# Editing a minibinder against GvpO

The target is the gas vesicle synthesis protein GvpO from Micromonosporaceae.

Target sequence: MTGLVAHLHGGPLDGVDRQLAGATDELVEFTHESRDGTWYVEYRRVRRDDDGWHYEATGEMEKQDEE

Starting minibinder: NAGGLPVIPEAAAKIQQGHRLLLQLKDVVRGTPLDPGRFDRLLAEIRRLIEETAALDPNARDAVEFMRDRAANLVRRFEERLAQ

Nothing here has been assayed: every structure and every effect on binding is a model's prediction.

## Trial 1: A2M/P6L

Does A2M/P6L damage the interface?

Prediction: No, binding likely holds. In the binder's opening loop, Met2 loses alanine's faint contacts, while Leu6 rests against target Met1 and Thr2, where proline only grazed Met1. The starting sequence remains the working design, the baseline for the next edit.

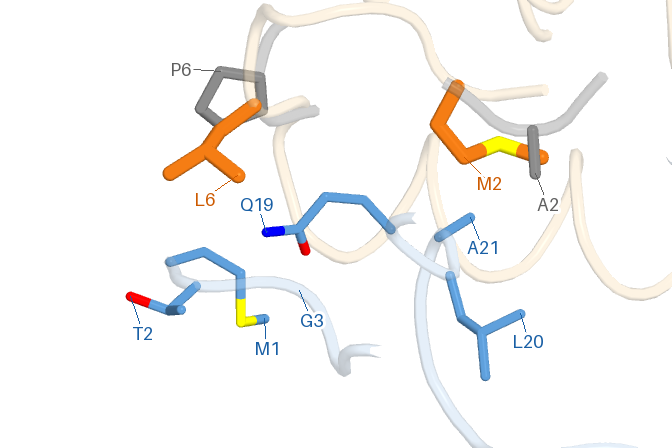
A2M/P6L near target Met1, Thr2 and Ala21, with old side chains gray, new ones orange and target residues blue. Here and below, any dashes link polar atoms that lie close in one sampled model; the text counts only contacts that most of the models share.

## Trial 2: A12I

Does A12I make the binder hold the target more tightly?

Prediction: No, binding stays about the same. On helix 1, the larger isoleucine reaches target Met1 and Ala21, but binder Gln16 loses its hold on target Asp25. Gain and loss may cancel, and Ala12 stays.

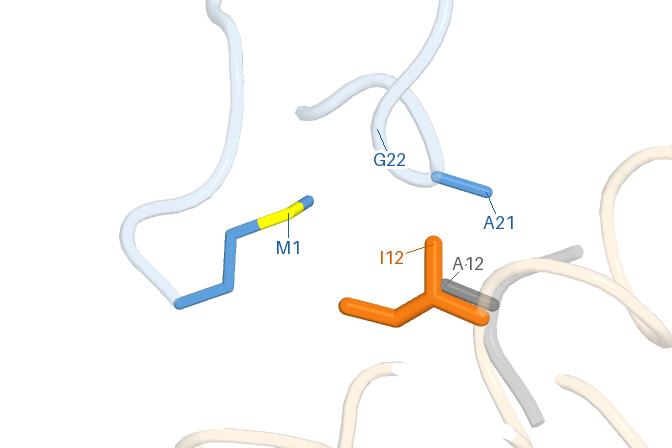
A12I beside target Met1, Ala21 and Gly22.

## Trial 3: F66L

Would you expect F66L to destabilise the complex?

Prediction: Yes, likely severely. Phe66, on binder helix 3, lies against target Thr31 and Tyr40; with leucine, no reliable binding arrangement emerges. Leucine is also hydrophobic, so the ring's size and flat face probably matter. Phe66 is retained.

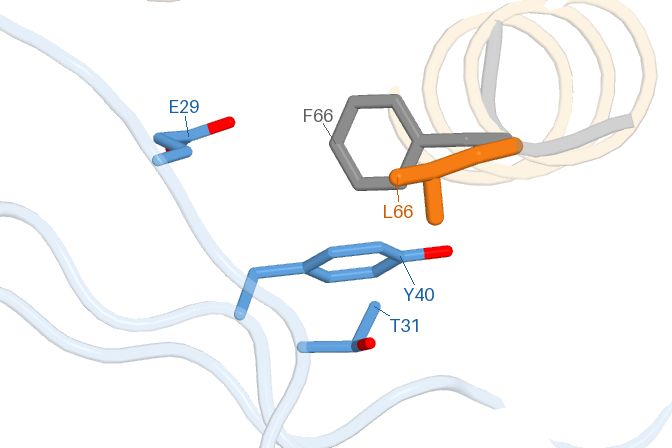
F66L laid onto the earlier pose, with target Glu29, Thr31 and Tyr40.

## Trial 4: R70E/E80D

Does R70E/E80D make this a better binder?

Prediction: No, a far worse one. Both edits are on helix 3, where Arg70 forms salt bridges with target Glu29 and Glu62 and leans on Tyr40, while Glu80 has no lasting contact. The variant cannot be placed confidently and is dropped. Repulsion between the new Glu70 and those acids is plausible, though the edits are not separated.

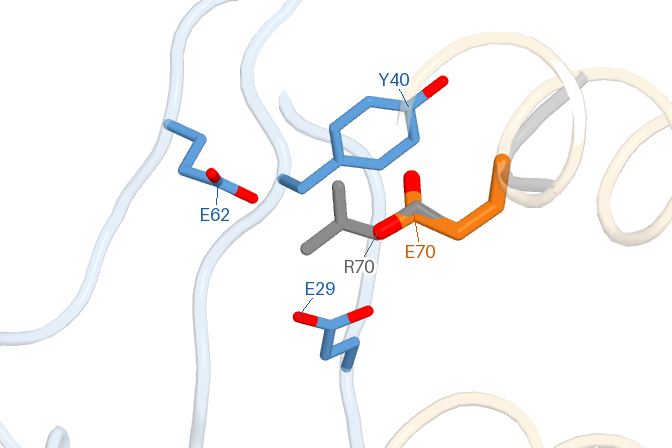
R70E laid onto the earlier pose, with target Glu29, Tyr40 and Glu62.

## Trial 5: K26R

How would you describe the impact of K26R on binding?

Prediction: Positive, most likely. Arginine keeps lysine's salt bridges from helix 1 to target Glu29 and Glu42, and binder Pro6 now settles against target Met1. Arginine's broad guanidinium group offers more hydrogen bond donors and may span the two acids better. K26R enters the working design.

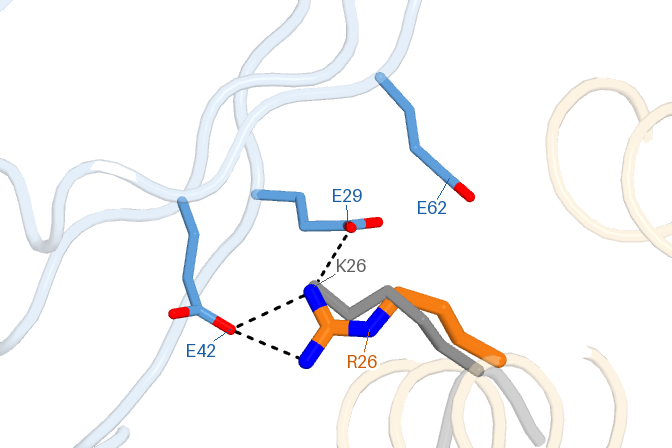
K26R among target Glu29, Glu42 and Glu62.

## Trial 6: L23M/N59D

Does L23M/N59D harm the interface?

Prediction: No, binding is likely unchanged. On helix 1, Met23 keeps leucine's packing against target Leu27 and Glu29 and adds Glu42, while binder Pro6 loses target Met1. Loop position 59 makes no stable contact either way. Neither edit is kept.

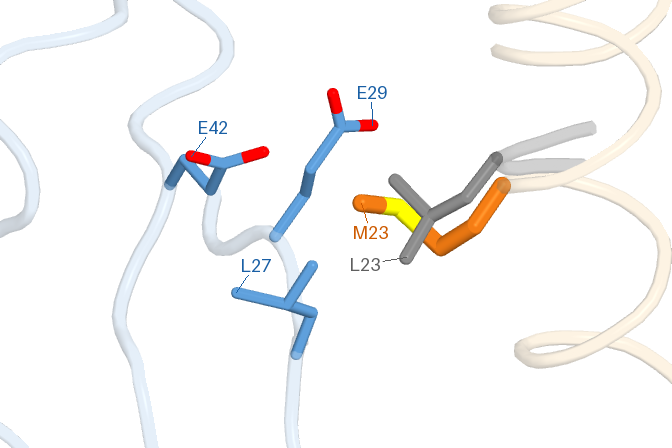
L23M against target Leu27, Glu29 and Glu42.

## Trial 7: A63S

Does A63S improve binding?

Prediction: No, it stays much the same. This helix 3 position only brushes target Ala21 with either residue, and the added hydroxyl finds no target partner. Ala63 stays.

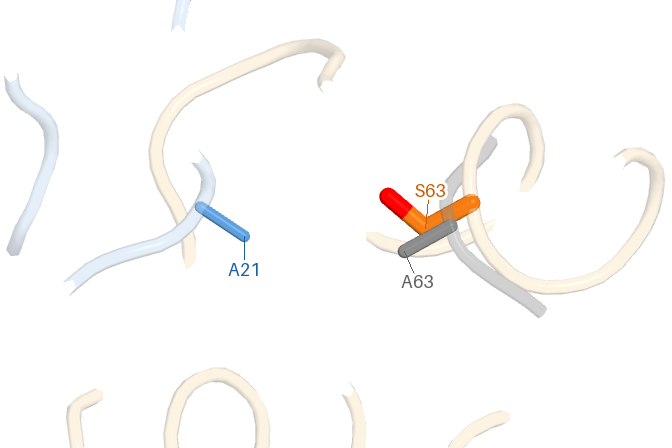
A63S near target Ala21.

## Trial 8: V7A/Q16S

Would you expect V7A/Q16S to make the complex less stable?

Prediction: No, the complex is likely stabilised. Ala7 gives up valine's faint loop contacts. On helix 1, Ser16 keeps glutamine's hydrogen bond to target Asp25, sheds its packing there, and bonds to the backbone of target Ala23 instead of Thr24.

Binder Ile15 and Arg77 gain packing against target Gly22 and Glu62, respectively, although binder Pro6 loses target Met1. A shorter side chain at 16 may let the helix sit closer to the target loop. Both edits join the working design.

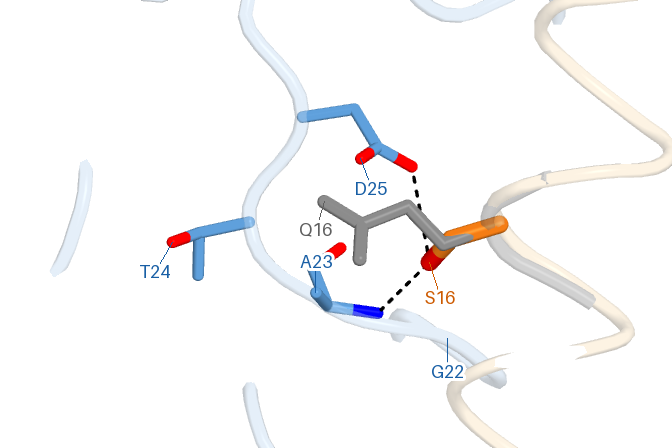
Q16S beside target Gly22, Ala23, Thr24 and Asp25.

## Trial 9: A7V

Is the binder better with A7V?

Prediction: No, it is much the same. The restored valine just grazes target Ala21. Binder Phe66 gains contact with target Glu29, while binder Asn73 loses a hydrogen bond to the backbone of target Gln64. Since undoing V7A matters so little, Q16S probably supplied the previous gain. Ala7 stays.

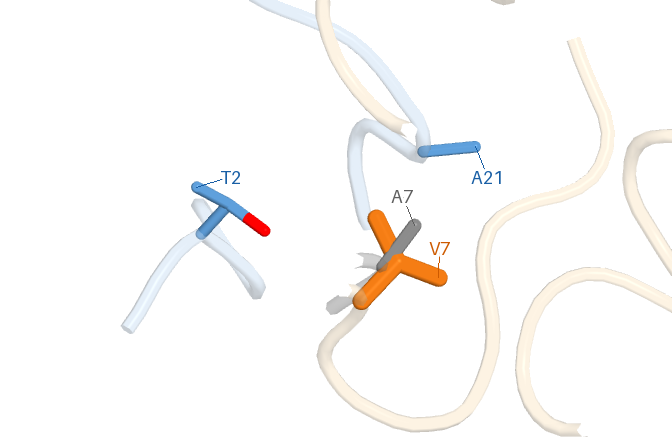
A7V near target Thr2 and Ala21.

## Trial 10: R70K/R77F

What impact does R70K/R77F have on binding?

Prediction: Strongly negative, most likely. In the working design, Arg77 on helix 3 pairs with target Glu62 and Glu66 and bonds to the Lys63 backbone. Phenylalanine can do neither, and lysine at 70 preserves arginine's charge but not its shape. No dependable pose is found, and either edit could be responsible. Both arginines stay.

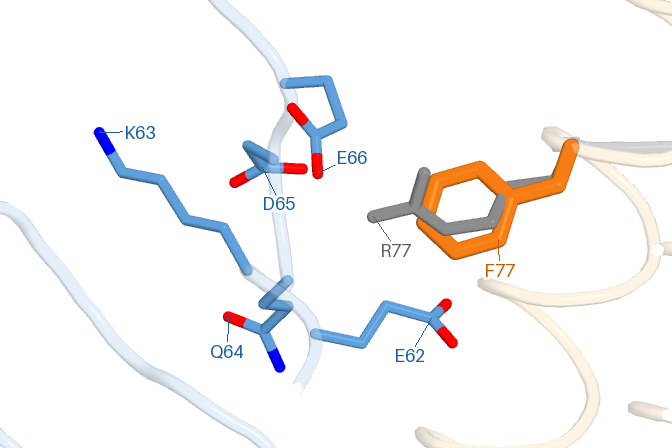
R77F laid onto the earlier pose, with target Glu62 through Glu66.

## Trial 11: S16K

Does S16K damage the interface?

Prediction: Yes, binding likely suffers. Lysine lies along target Ala23, Thr24 and Asp25, losing both of serine's hydrogen bonds and forming no salt bridge. Contacts shift elsewhere too: binder Ala7 gains a backbone bond to target Ala21, but binder Ile15 loses target Gly22 and binder Phe66 trades target Thr31 for Glu29. A nearby acid seems not to be enough when a long side chain fits poorly. Ser16 stays.

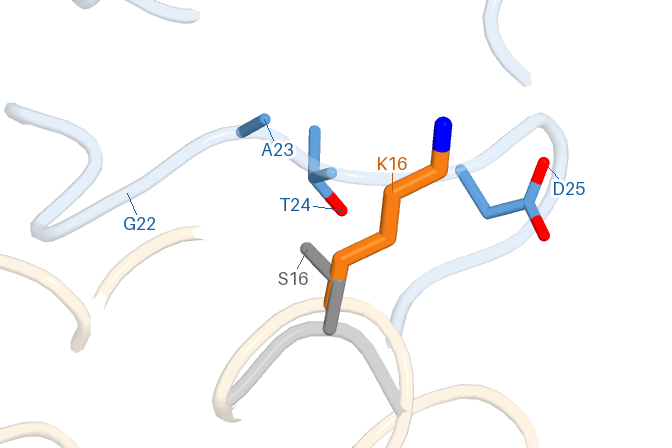
S16K beside target Gly22, Ala23, Thr24 and Asp25.

## Trial 12: R70L

Does R70L strengthen binding?

Prediction: No, it binds far worse. Leucine cannot reproduce arginine's salt bridges to target Glu29 and Glu62, and the binder's placement becomes uncertain. This lone edit shows that position 70 matters in itself, and suggests that hydrophobic packing cannot replace its charge pairing. Arg70 stays.

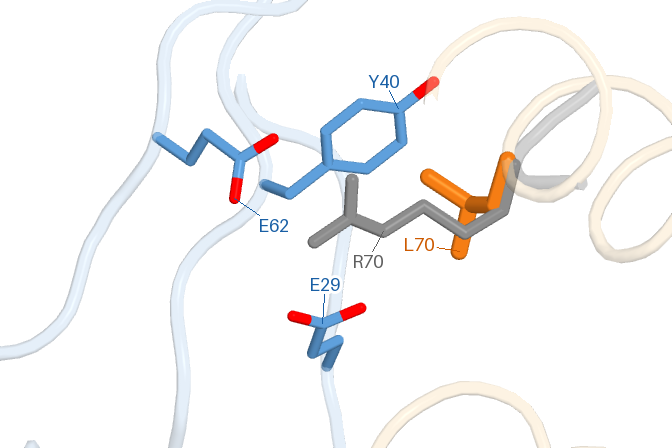
R70L laid onto the earlier pose, with target Glu29, Tyr40 and Glu62.

## Trial 13: R26Y

Would you expect R26Y to destabilise the complex?

Prediction: Yes, likely by a wide margin. Tyrosine removes the charge that pairs with target Glu29 and Glu42, and no trustworthy pose results. Lysine and arginine both support the modelled interface, so a positive charge appears to be the shared requirement. Arg26 stays.

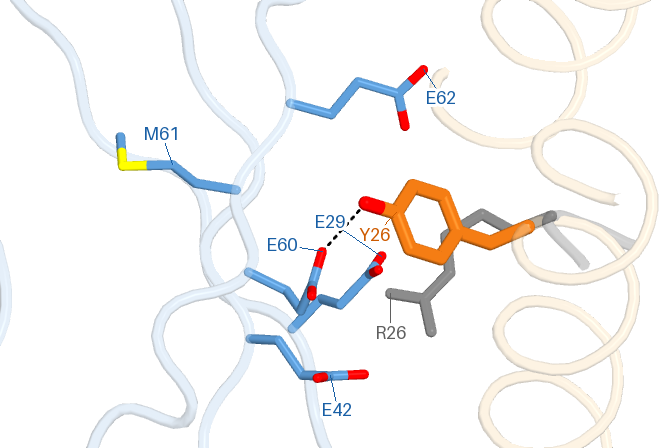
R26Y with target Glu29, Glu42, Glu60 and Glu62.

## Trial 14: R70L/N73L

Does R70L/N73L give a better binder?

Prediction: No, a worse one. The binder adopts a different pose. Leu70 meets target Pro12, Trp39, Val41 and Met61 in place of arginine's partners. Leu73, a turn along helix 3, meets target Gly11, Ala57 and Gly59, whereas asparagine contacted Tyr40 and the Gln64 backbone. The leucines seem to find a more hydrophobic patch that does not repay the lost polar contacts. Both edits are dropped.

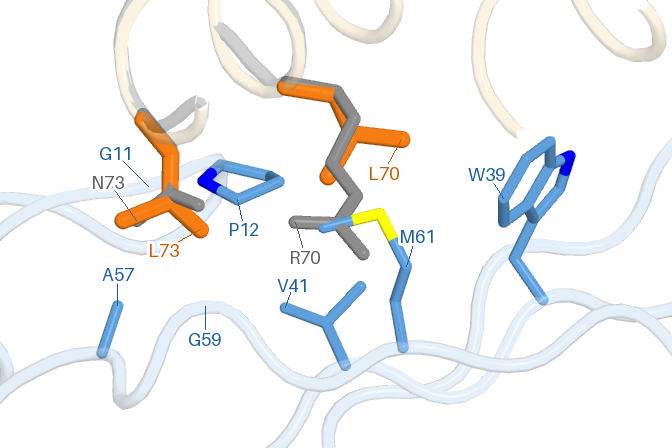
R70L/N73L, with the old binder laid onto the new pose, near target Gly11, Pro12, Trp39 and Val41.

## Trial 15: P6S/N73Q

How would you describe the effect of P6S/N73Q on binding?

Prediction: Positive, most likely. Ser6 loses proline's slight touch on target Thr2. Gln73 leaves asparagine's contacts behind, hydrogen bonds to target Glu62 and the backbones of Lys63 and Asp65, and rests against Gln64 and Asp65.

Binder Arg76 and Arg77 gain contacts with target Asp65, and binder Arg20 with target Asp25. Lost are the packing of binder Ile15 on target Gly22, that of binder Arg77 on target Glu62, and binder Ser16's bond to target Ala23. Glutamine's extra reach may secure the target's tail, though neither edit is tried alone. Both enter the working design.

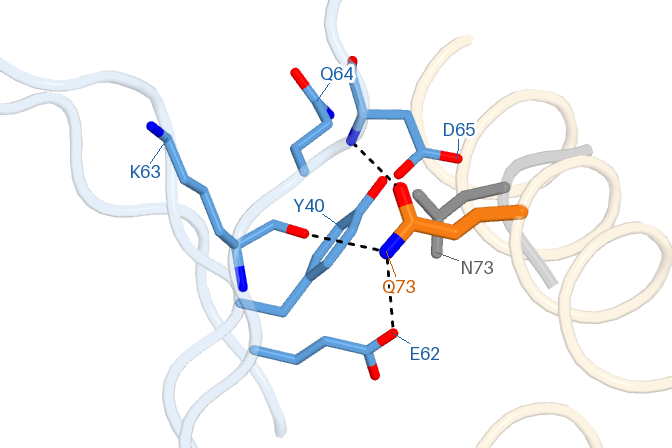
N73Q with target Tyr40 and Glu62 through Asp65.

## Trial 16: R20H/R76T

Is R20H/R76T damaging to the interface?

Prediction: Yes, binding likely weakens. Arg20 on helix 1 pairs with target Asp25, and Arg76 on helix 3 with target Asp65. Histidine loses steady contact and threonine hardly reaches its partner. Shorter, largely uncharged side chains forfeit both salt bridges, which probably explains the decline, though each edit's share is unknown. Both arginines stay.

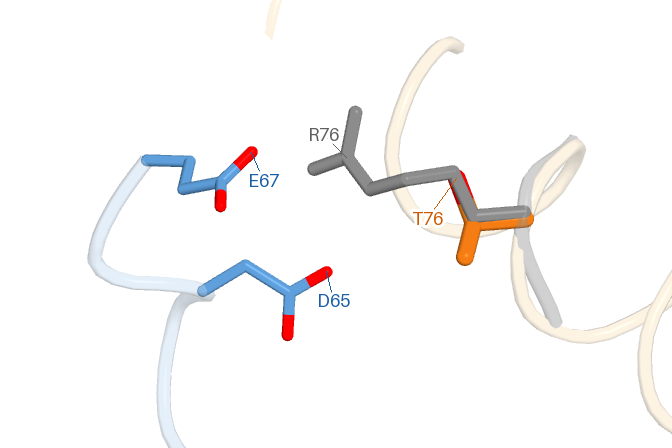
R76T near target Asp65 and Glu67.

## Trial 17: R70Y

Does R70Y tighten binding?

Prediction: No, it binds much worse. Tyrosine could in principle stack against target Tyr40, but it cannot form salt bridges with Glu29 and Glu62, and no convincing arrangement appears. As with leucine, lost charge is a likely cause. Arg70 stays.

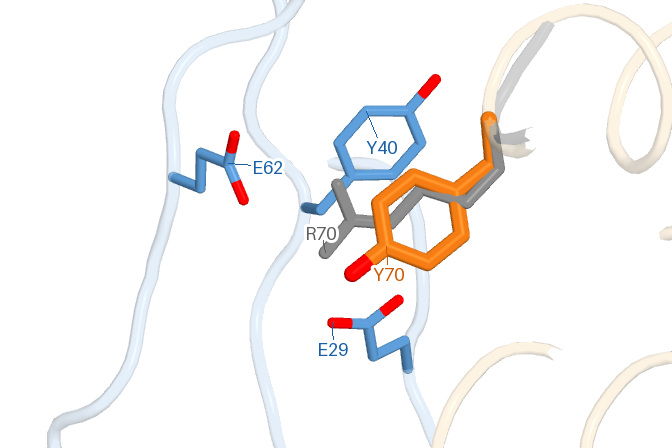
R70Y laid onto the earlier pose, with target Glu29, Tyr40 and Glu62.

## Trial 18: S16I/L23W

Would you expect S16I/L23W to weaken the complex?

Prediction: Yes, it is likely destabilised. Ile16 trades serine's hydrogen bond to target Asp25 for packing against Ala21, Gly22 and Ala23, while binder Ile15 loses target Ala21. Trp23 adds target Val28 and Glu42 to leucine's contacts. The extra bulk apparently fails to repay those losses, but the edits are not separated. Neither is kept.

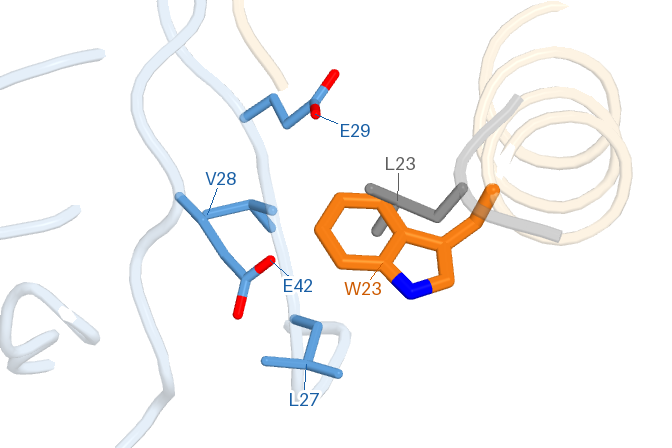
L23W against target Leu27, Val28, Glu29 and Glu42.

## The final design

The best design comes from trial 15 and carries P6S/V7A/Q16S/K26R/N73Q. It is predicted to bind far better than the start, with a confidently modelled interface.

Final sequence: NAGGLSAIPEAAAKISQGHRLLLQLRDVVRGTPLDPGRFDRLLAEIRRLIEETAALDPNARDAVEFMRDRAAQLVRRFEERLAQ

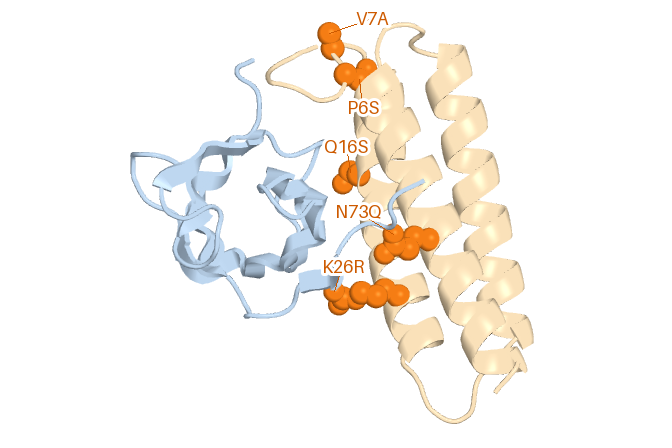
The final complex, with the target pale blue, the binder pale orange and side chains that differ from the start as orange spheres.

## What GvpO wants from a binder

The predictions favor long, positively charged side chains facing the target's acids. Binder Arg26 pairs with Glu29 and Glu42, and binder Arg70 with Glu29 and Glu62. Binder arginines 20, 30, 76 and 77 extend this network to target Asp25, Glu60, Glu62 and Asp65, though none is varied alone.

They also favor an aromatic ring at binder position 66, against target Thr31 and Tyr40, and a small hydrogen-bonding residue at 16, beside target Asp25. Glutamine at 73 appears well suited to the target's tail, and leucine or methionine at 23 covers target Leu27. Edits in the binder's opening loop, and at 12, 59 and 63, show no clear effect of their own.

The predictions argue against removing the positive charge at 26 or 70, shrinking Phe66 to leucine, or trading the hydrogen bond at 16 for bulk. Extra packing alone does not reliably improve predicted binding to this target.